# Designing a nanobody against a Thermococcus DUF5615 protein

The target is a DUF5615 domain-containing protein from Thermococcus.

Target sequence: MRYLLDENIPFSLYKELQKKYDVRRVQEIRRGLPDGEVLRIARKEERILVTLDKDFARLQLASRKVTVVLIDIHPPTPWKVTELFVNNIKIVEENLGKLILMREDKVIVL

Starting nanobody (VHH), numbered sequentially rather than by an antibody scheme: QVQLQESGGGLVQAGGSLRLSCAASGSVSSDAAMGWYRQAPGKQREFVAISVEGFIMYAGSVKGRFTISRDNAKNTVYLQMNSLEPEDTAVYYCNVFQNNDDYWGQGTQVTVSA

Co-folded model of the target and the binder:
């Protein structure tokens, strides 16, 4: 599995994923990429996009072409974000092409 | 099984408002996604709005004009459509997604005249 991490995703999640997976960060490609371009890269490189930004959920629902994980917890502290994603990564890998909402107490696949 | 009953469509002048309703019967999970899609003649069906457990999202073209709401006691989802434009003319479909299954209503026609 290959991942693309949006600019606001904590570095701790990047380090955890890097242990087993091919992971890129958007800021390492170019800072300030438009959302449409981020999705285009994720699609081209067959990467699962991980984001805190609800705009990517809207774009995923409109196009249905990229797997998007929206981490929807408040506050999105680095250890909570990392723990939530790592504990539920199997659900993500079983639901490619969908929108996956990760909340503190539940994961919702759309 | 889930059965969907849509209502509230019709003909309205530009700038007007309509309220669509969709009542779901059968077993609807508390974590079901309920939403609205639309299809204009000759076009692909497009996303309009979705509601799941307090997560609400709109298509960019309707944000600020349309409001989705849900009455959990009635298993009913609504779409309040304000400031309607001719480009909103379409068949509007209610959708329920739960347990990896999609359920669709038959659609209700919305026509917005100039």
């Amino acid at each position: 599995m290959r991942y693309l991490l949006d600019e606001n995703i904590p570095f701790s999640l990047y380090k955890e994923l890097q242990k087993k997976y091919d992971v890129r960060r958007v800021q390492e490609i170019r800072r300030g990429l438009p959302d449409g371009e981020v999705l285009r890269i994720a699609r081209k490189e067959e990467r699962i996009l991980v984001t805190l930004d609800k705009d990517f959920a809207r774009l995923q629902l409109a196009s249905r072409k990229v797997t998007v994980v929206l981490i929807d917890i408040h506050p999105p502290t680095p250890w909570k974000v990392t723990e939530l994603f790592v504990n539920n990564i199997k659900i993500v890998e079983e639901n490619l092409g969908k929108l996956i909402l990760m909340r503190e107490d539940k994961v919702i696949v759309l | 099984q889930v059965q969907l009953q849509e209502s509230g469509g019709g003909l309205v002048q530009a700038g007007g408002s309509l309220r669509l309703s969709c009542a779901a019967s059968g077993s609807v999970s508390s974590d079901a996604a309920m939403g609205w899609y639309r299809q204009a003649p000759g076009k692909q069906r497009e996303f309009v709005a979705i509601s799941v457990e307090g997560f609400i999202m709109y298509a960019g073209s309707v944000k600020g004009r349309f409001t989705i709401s849900r009455d959990n006691a009635k298993n009913t989802v609504y779409l309040q459509m304000n400031s309607l434009e001719p480009e909103d003319t379409a068949v509007y479909y209610c959708n329920v997604f739960q347990n990896n299954d999609d359920y669709w209503g038959q659609g209700t026609q919305v026509t917005v005249s100039a």

All structures here, and all verdicts on whether a change helps, harms or preserves binding, are computed rather than measured.

## CDR2 and CDR3 around the target's C-terminal residues

The first candidate carries p.Val52Leu in CDR2 and is predicted to bind worse than the starting nanobody. Binder Val52 rests against target Ile108 and Leu110, whereas the leucine version cannot be placed reliably on the target. Leucine is also hydrophobic, so its longer shape may be the problem. The starting design remains the parent, meaning the best design so far, on which each new candidate is built.

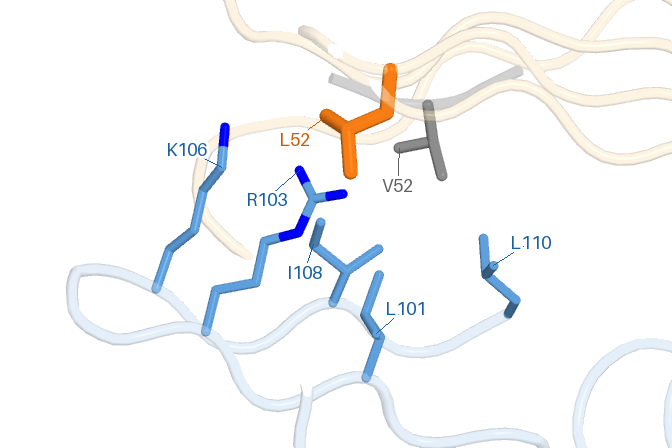
Binder p.Val52Leu, with the old side chain in gray, the new one in orange, and target residues including Ile108 and Leu110 in blue. Throughout, dashed lines are the polar contacts of just the one model drawn; the text goes by what most predictions agree on, which may be fewer bonds.

Next, p.Asn100Gly and p.Asp101Arg in CDR3 together outperform the parent in silico. Binder Asn100 gives up its hydrogen bond to target Lys98, which now lies against binder Phe97. Neither Gly100 nor Arg101 holds a lasting contact, nor did Asp101, so the contacts do not clearly explain the gain. Both changes are carried forward.

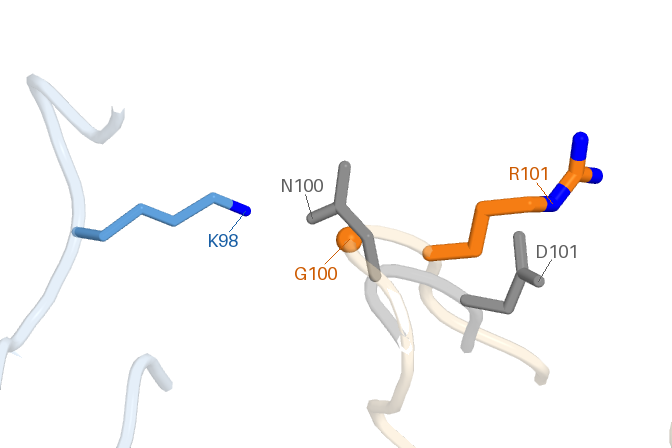
Binder p.Asn100Gly and p.Asp101Arg, shown with target Lys98.

Combining p.Phe55Trp with p.Ile56Val leaves predicted binding about the same. Binder Phe55 lies against target Leu70 and Leu101. Tryptophan keeps Leu101, exchanges Leu70 for Leu110 and adds a hydrogen bond to target Asp72, while binder position 56 stays out of the interface. There seems to be room for a larger ring, but the pair brings no net benefit and is not kept.

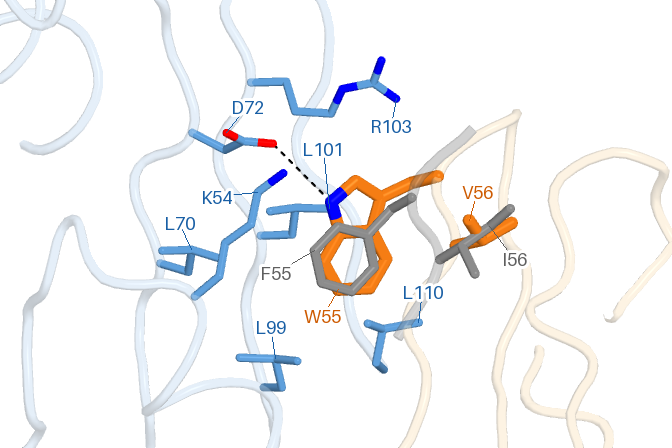
Binder p.Phe55Trp and p.Ile56Val, with target residues including Leu70, Asp72, Leu101 and Leu110.

On its own, p.Phe97Ile is predicted to improve binding. Binder Phe97 touched target Lys98, Val109 and Leu110, yet isoleucine only grazes target Arg64, and binder Ile50 loses contact with target Leu61. These losses do not account for the result. Perhaps a smaller, beta-branched residue suits the CDR3 conformation better. Ile97 joins the parent.

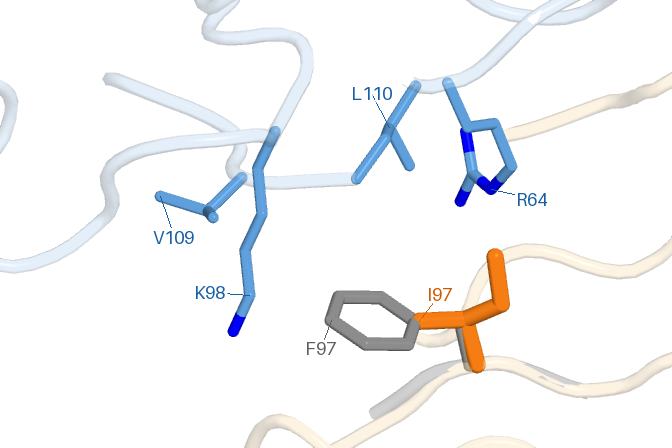
Binder p.Phe97Ile, with target Arg64, Lys98, Val109 and Leu110.

A candidate with p.Ala33Ser in CDR1 and p.Ile50Val in CDR2 underperforms in silico. Binder position 33 just brushes target Leu110 as either alanine or serine. Binder Ile50 sat firmly against that leucine, but the shorter valine only skims it and target Leu61, and binder Met57 loses target Lys54. Looser hydrophobic packing is a plausible cause, although the two changes cannot be separated.

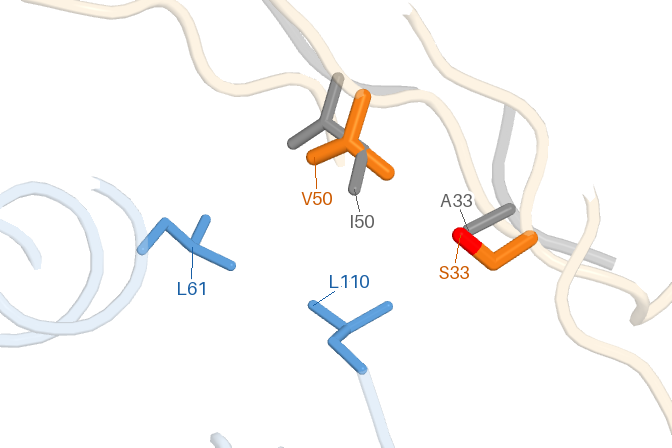
Binder p.Ile50Val and p.Ala33Ser, with target Leu61 and Leu110.

With p.Ile97Gly and p.Gly100Thr, the nanobody is far less likely to bind, by the model. The faint contacts of binder Ile97 with target Arg64 and of binder Gly100 with target Lys98 disappear, and binder Phe55 replaces Ile50 against target Leu110. That is little to show for so large a drop. Moving a flexible glycine from one position to another may disturb the shape of CDR3.

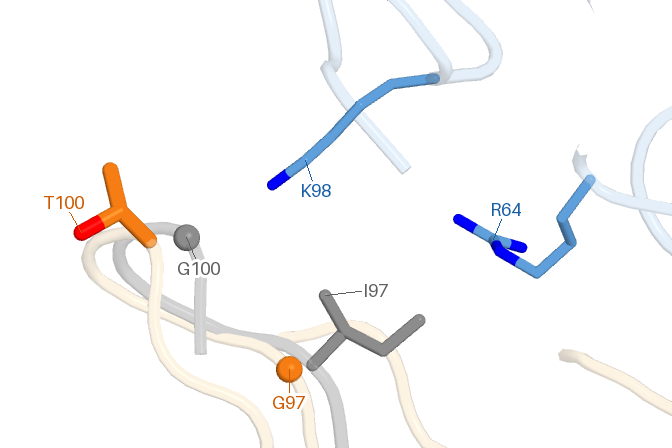
Binder p.Ile97Gly and p.Gly100Thr, with target Arg64 and Lys98.

Pairing p.Val52Arg with p.Ala59Glu is predicted to impair binding severely. Binder Arg52 retains valine's contacts with target Ile108 and Leu110 and hydrogen-bonds to the backbone of target Val109, while binder position 59 remains at the fringe of target Arg58. Contacts appear elsewhere with target Ala57, Leu61 and Arg64, but binder Glu53 loses its backbone hydrogen bond to target Arg103, and binder Phe55 leaves target Leu70. Together with the earlier leucine, this suggests that position 52 needs a compact side chain.

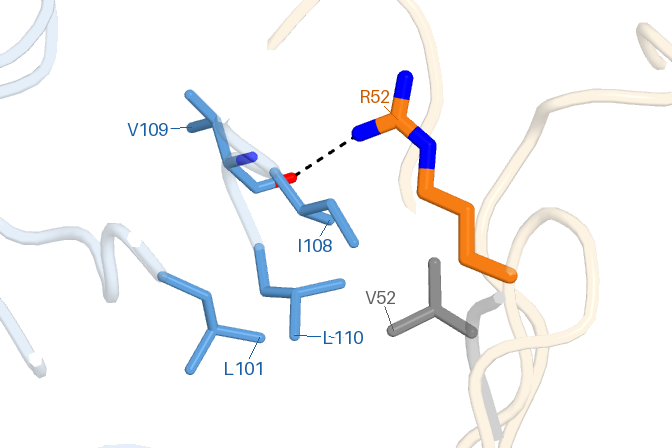
Binder p.Val52Arg, with target Leu101, Ile108, Val109 and Leu110.

The candidate bearing only p.Ala33Leu is predicted to bind worse. Leucine makes full contact with target Leu110, which alanine hardly reached. However, binder Ile50 comes off that same residue, and binder Met57 comes off target Leu61. The extra bulk appears to displace existing packing, so the parent keeps Ala33.

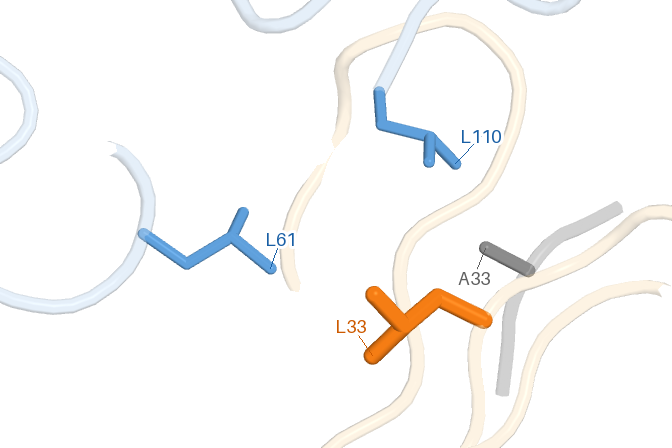
Binder p.Ala33Leu, with target Leu61 and Leu110.

## CDR2 between the target's helix and strands

Introducing p.Met57Asp makes binding less likely, by the model. Binder Met57 stretches across target Lys54, Arg58 and Leu61 on a helix, whereas aspartate offers only a salt bridge to Arg58. The nanobody shifts, gaining contacts along target Ile108 to Leu110 while binder Phe47, Ile50 and Phe55 each lose packing. Although this helix carries positive charges, covering its nonpolar atoms seems to matter more than pairing with a charge.

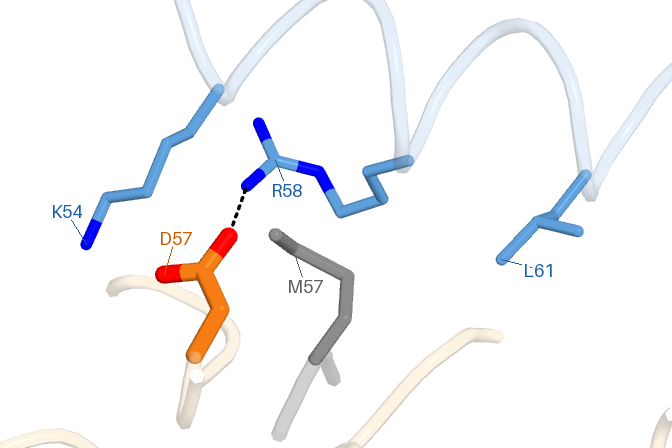
Binder p.Met57Asp, with target Lys54, Arg58 and Leu61.

Together, p.Phe55Leu and p.Gly100Glu underperform the parent in silico. Binder Leu55 keeps target Leu101 and trades Leu70 for Lys54. Binder Glu100 forms a salt bridge with target Lys98, which glycine only brushed, and touches Val109. The nanobody framework gains contacts with the target helix, but binder Met57 loses target Arg58 and Leu61, and binder Ile50 loses target Leu110. Those losses may outweigh the gains.

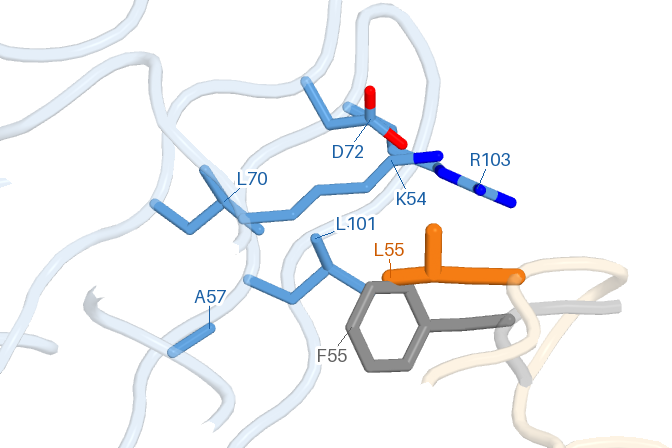
Binder p.Phe55Leu, with target residues including Lys54, Leu70 and Leu101.

When p.Glu53Leu accompanies p.Met57Asp, the candidate is predicted to bind worse. Binder Leu53 preserves the backbone hydrogen bond to target Arg103 and the contact with Ile108, but cannot replace glutamate's salt bridge to target Lys106. Binder Asp57 again pairs with target Arg58 in a shifted pose, and binder Val52 loses target Ile108. Since p.Met57Asp was unfavorable alone, this says little about Leu53 itself.

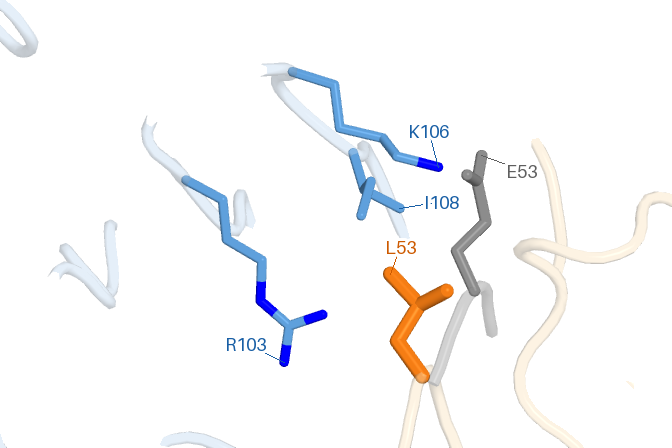
Binder p.Glu53Leu, with target Arg103, Lys106 and Ile108.

The combination of p.Ile50Phe and p.Glu53Gln is predicted to impair binding. Binder position 50 switches from target Leu110 to Leu61. Glutamine, close to glutamate in shape but uncharged, keeps target Arg103 and Ile108 and loses Lys106. Binder Phe55 gains target Ala57, and binder Asp102 forms a salt bridge with target Arg64, evidently without compensating. The missing charge, the bulkier ring or both could be responsible.

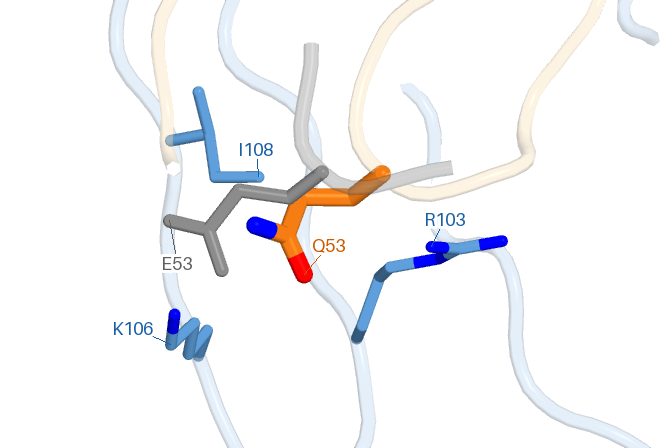
Binder p.Glu53Gln, with target Arg103, Lys106 and Ile108.

With p.Phe55Leu and p.Met57Leu, the candidate outperforms the parent in silico by a wide margin. Binder Leu55 leaves target Leu70 and Leu101 for Lys54, and binder Leu57 keeps target Lys54 and Arg58 while exchanging Leu61 for Ala57. Binder Ile50 loses target Leu110, but binder Tyr37 hydrogen-bonds to the backbone of target Leu61, and binder Phe47 and Asp31 reach target Ala62 and Ile108, respectively.

The leucines may seat the nanobody more snugly along the helix. Leu55 also appeared in an unfavorable pair, and Leu57 has not been tried alone, so the credit belongs to the combination. This candidate becomes the parent.

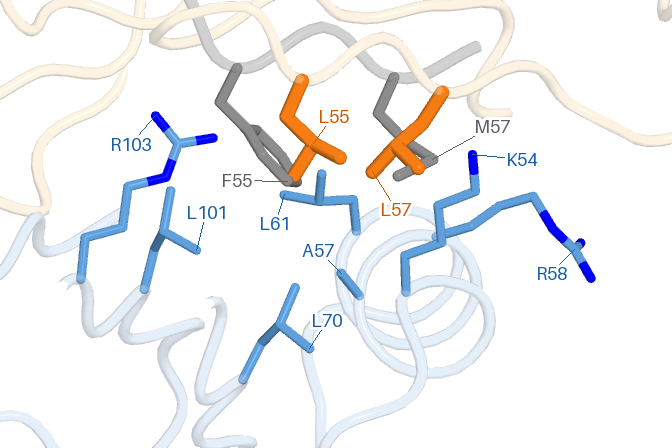
Binder p.Met57Leu and p.Phe55Leu, with target residues including Lys54, Ala57, Arg58 and Leu61.

## Polar contacts at target Arg64, Lys98 and Lys106

The single change p.Gly100Tyr makes the nanobody much less likely to bind, by the model. In the current parent, the backbone of binder Gly100 hydrogen-bonds to target Lys98 and to the backbone of target Val109. Tyrosine merely leans on Val109, and binder Asp31, Tyr37 and Asp102 lose their respective links to target Ile108, Leu61 and Arg64. Glycine probably permits a close approach or a backbone turn that a side chain hinders.

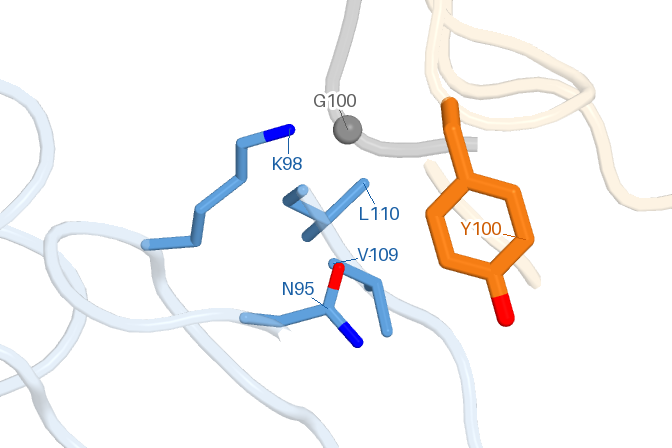
Binder p.Gly100Tyr, with target Asn95, Lys98, Val109 and Leu110.

A candidate carrying p.Glu53Lys and p.Asp102Ser is predicted to bind far worse. Binder Lys53 keeps the contacts with target Arg103 and Ile108, but brings a positive charge where glutamate paired with target Lys106. Binder Ser102 drops the salt bridge to target Arg64, which also loses its hydrogen bond with binder Tyr37. Spoiling the charge match at separate sites is the likely cost.

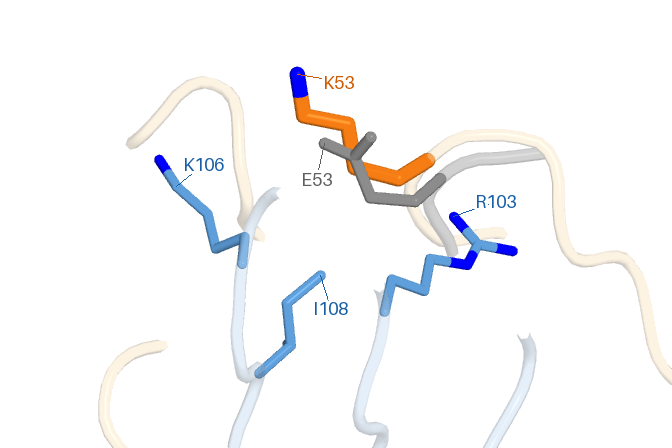
Binder p.Glu53Lys, with target Arg103, Lys106 and Ile108.

At the same positions, p.Glu53Ala and p.Asp102Glu underperform badly in silico. Binder Ala53 retains only the backbone hydrogen bond to target Arg103. Binder Glu102 is still acidic, yet fails to hold target Arg64, suggesting that length matters as well as charge. The hydrogen bond from binder Tyr37 to Arg64 also goes, as do those from binder Gly100 to target Lys98 and Val109.

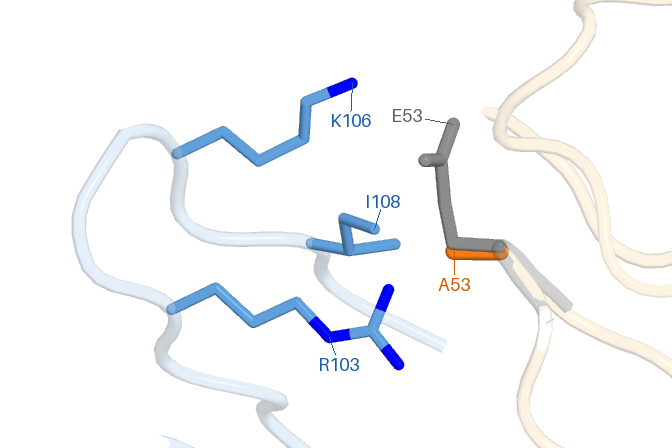
Binder p.Glu53Ala, with target Arg103, Lys106 and Ile108.

Making p.Leu57Gly alongside p.Gly100Glu is predicted to impair binding greatly. The modelled complex is too uncertain to read new contacts from. The changes remove the binder side chain that covered target Lys54, Ala57 and Arg58, and replace the glycine whose backbone met target Lys98 and Val109. Either could plausibly unsettle the interface.

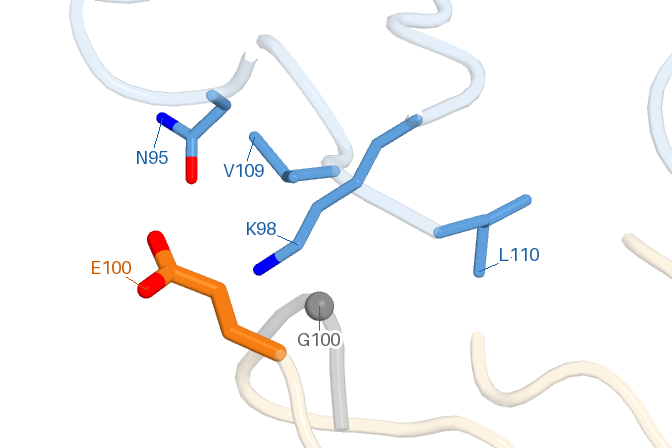
Binder p.Gly100Glu, with target residues including Lys98 and Val109.

With p.Asn95Asp and p.Asp102Ser, binding is less likely, by the model. In the parent, binder Asn95 and Tyr37 hydrogen-bond to target Arg64, and binder Asp102 forms a salt bridge with it. All of these links disappear. The pair preserves net charge, so Arg64 appears to need well-placed partners more than a negative charge somewhere nearby.

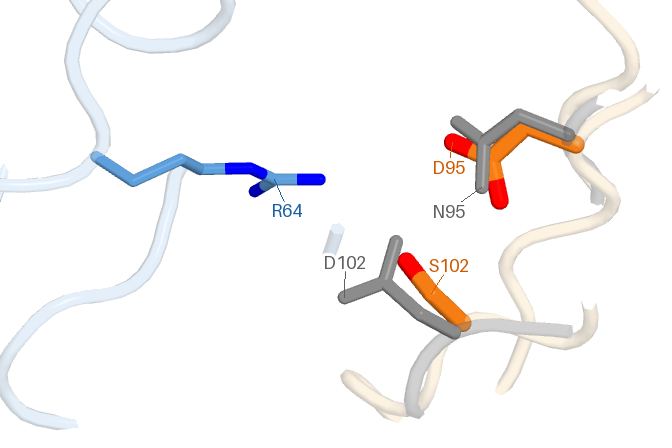
Binder p.Asp102Ser and p.Asn95Asp, with target Arg64.

## The interface as a whole

The best design is the candidate that introduced Leu55 and Leu57 together. It carries p.Phe55Leu, p.Met57Leu, p.Phe97Ile, p.Asn100Gly and p.Asp101Arg, has a confidently modelled interface, and is predicted to bind far better than the starting nanobody.

Its sequence is: QVQLQESGGGLVQAGGSLRLSCAASGSVSSDAAMGWYRQAPGKQREFVAISVEGLILYAGSVKGRFTISRDNAKNTVYLQMNSLEPEDTAVYYCNVIQNGRDYWGQGTQVTVSA

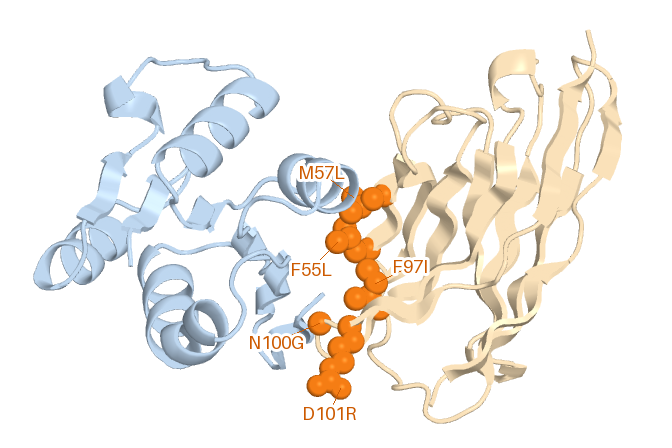
The whole final complex, with the target in pale blue, the binder in pale orange and the side chains that differ from the start as orange spheres.

The predictions favor hydrophobic side chains of moderate size across this surface. Along the target helix from Lys54 to Ala62, that means binder Leu55 and Leu57 together, supported by Phe47 and Ile50. At target Ile108 and Leu110, it means a compact binder Val52, with a small Ala33 nearby. Isoleucine is preferred to phenylalanine at binder position 97, and in the best design it rests against target Leu110.

They also favor precisely placed partners for the target's basic residues: binder Asp31 and Glu53 for target Lys106, and binder Asp102, Asn95 and Tyr37 for target Arg64. Support for these comes from the modelled contacts and from paired changes, so their individual weights are unknown. Binder position 100 does best as glycine, whose backbone meets target Lys98 and Val109.

In the binder, the predictions argue against added bulk at 33, 52 or 100, against aspartate and probably glycine at 57, and against disturbing the acids at 53 and 102. A new hydrogen bond or salt bridge is no guarantee of better predicted binding, especially when existing packing is lost along the way.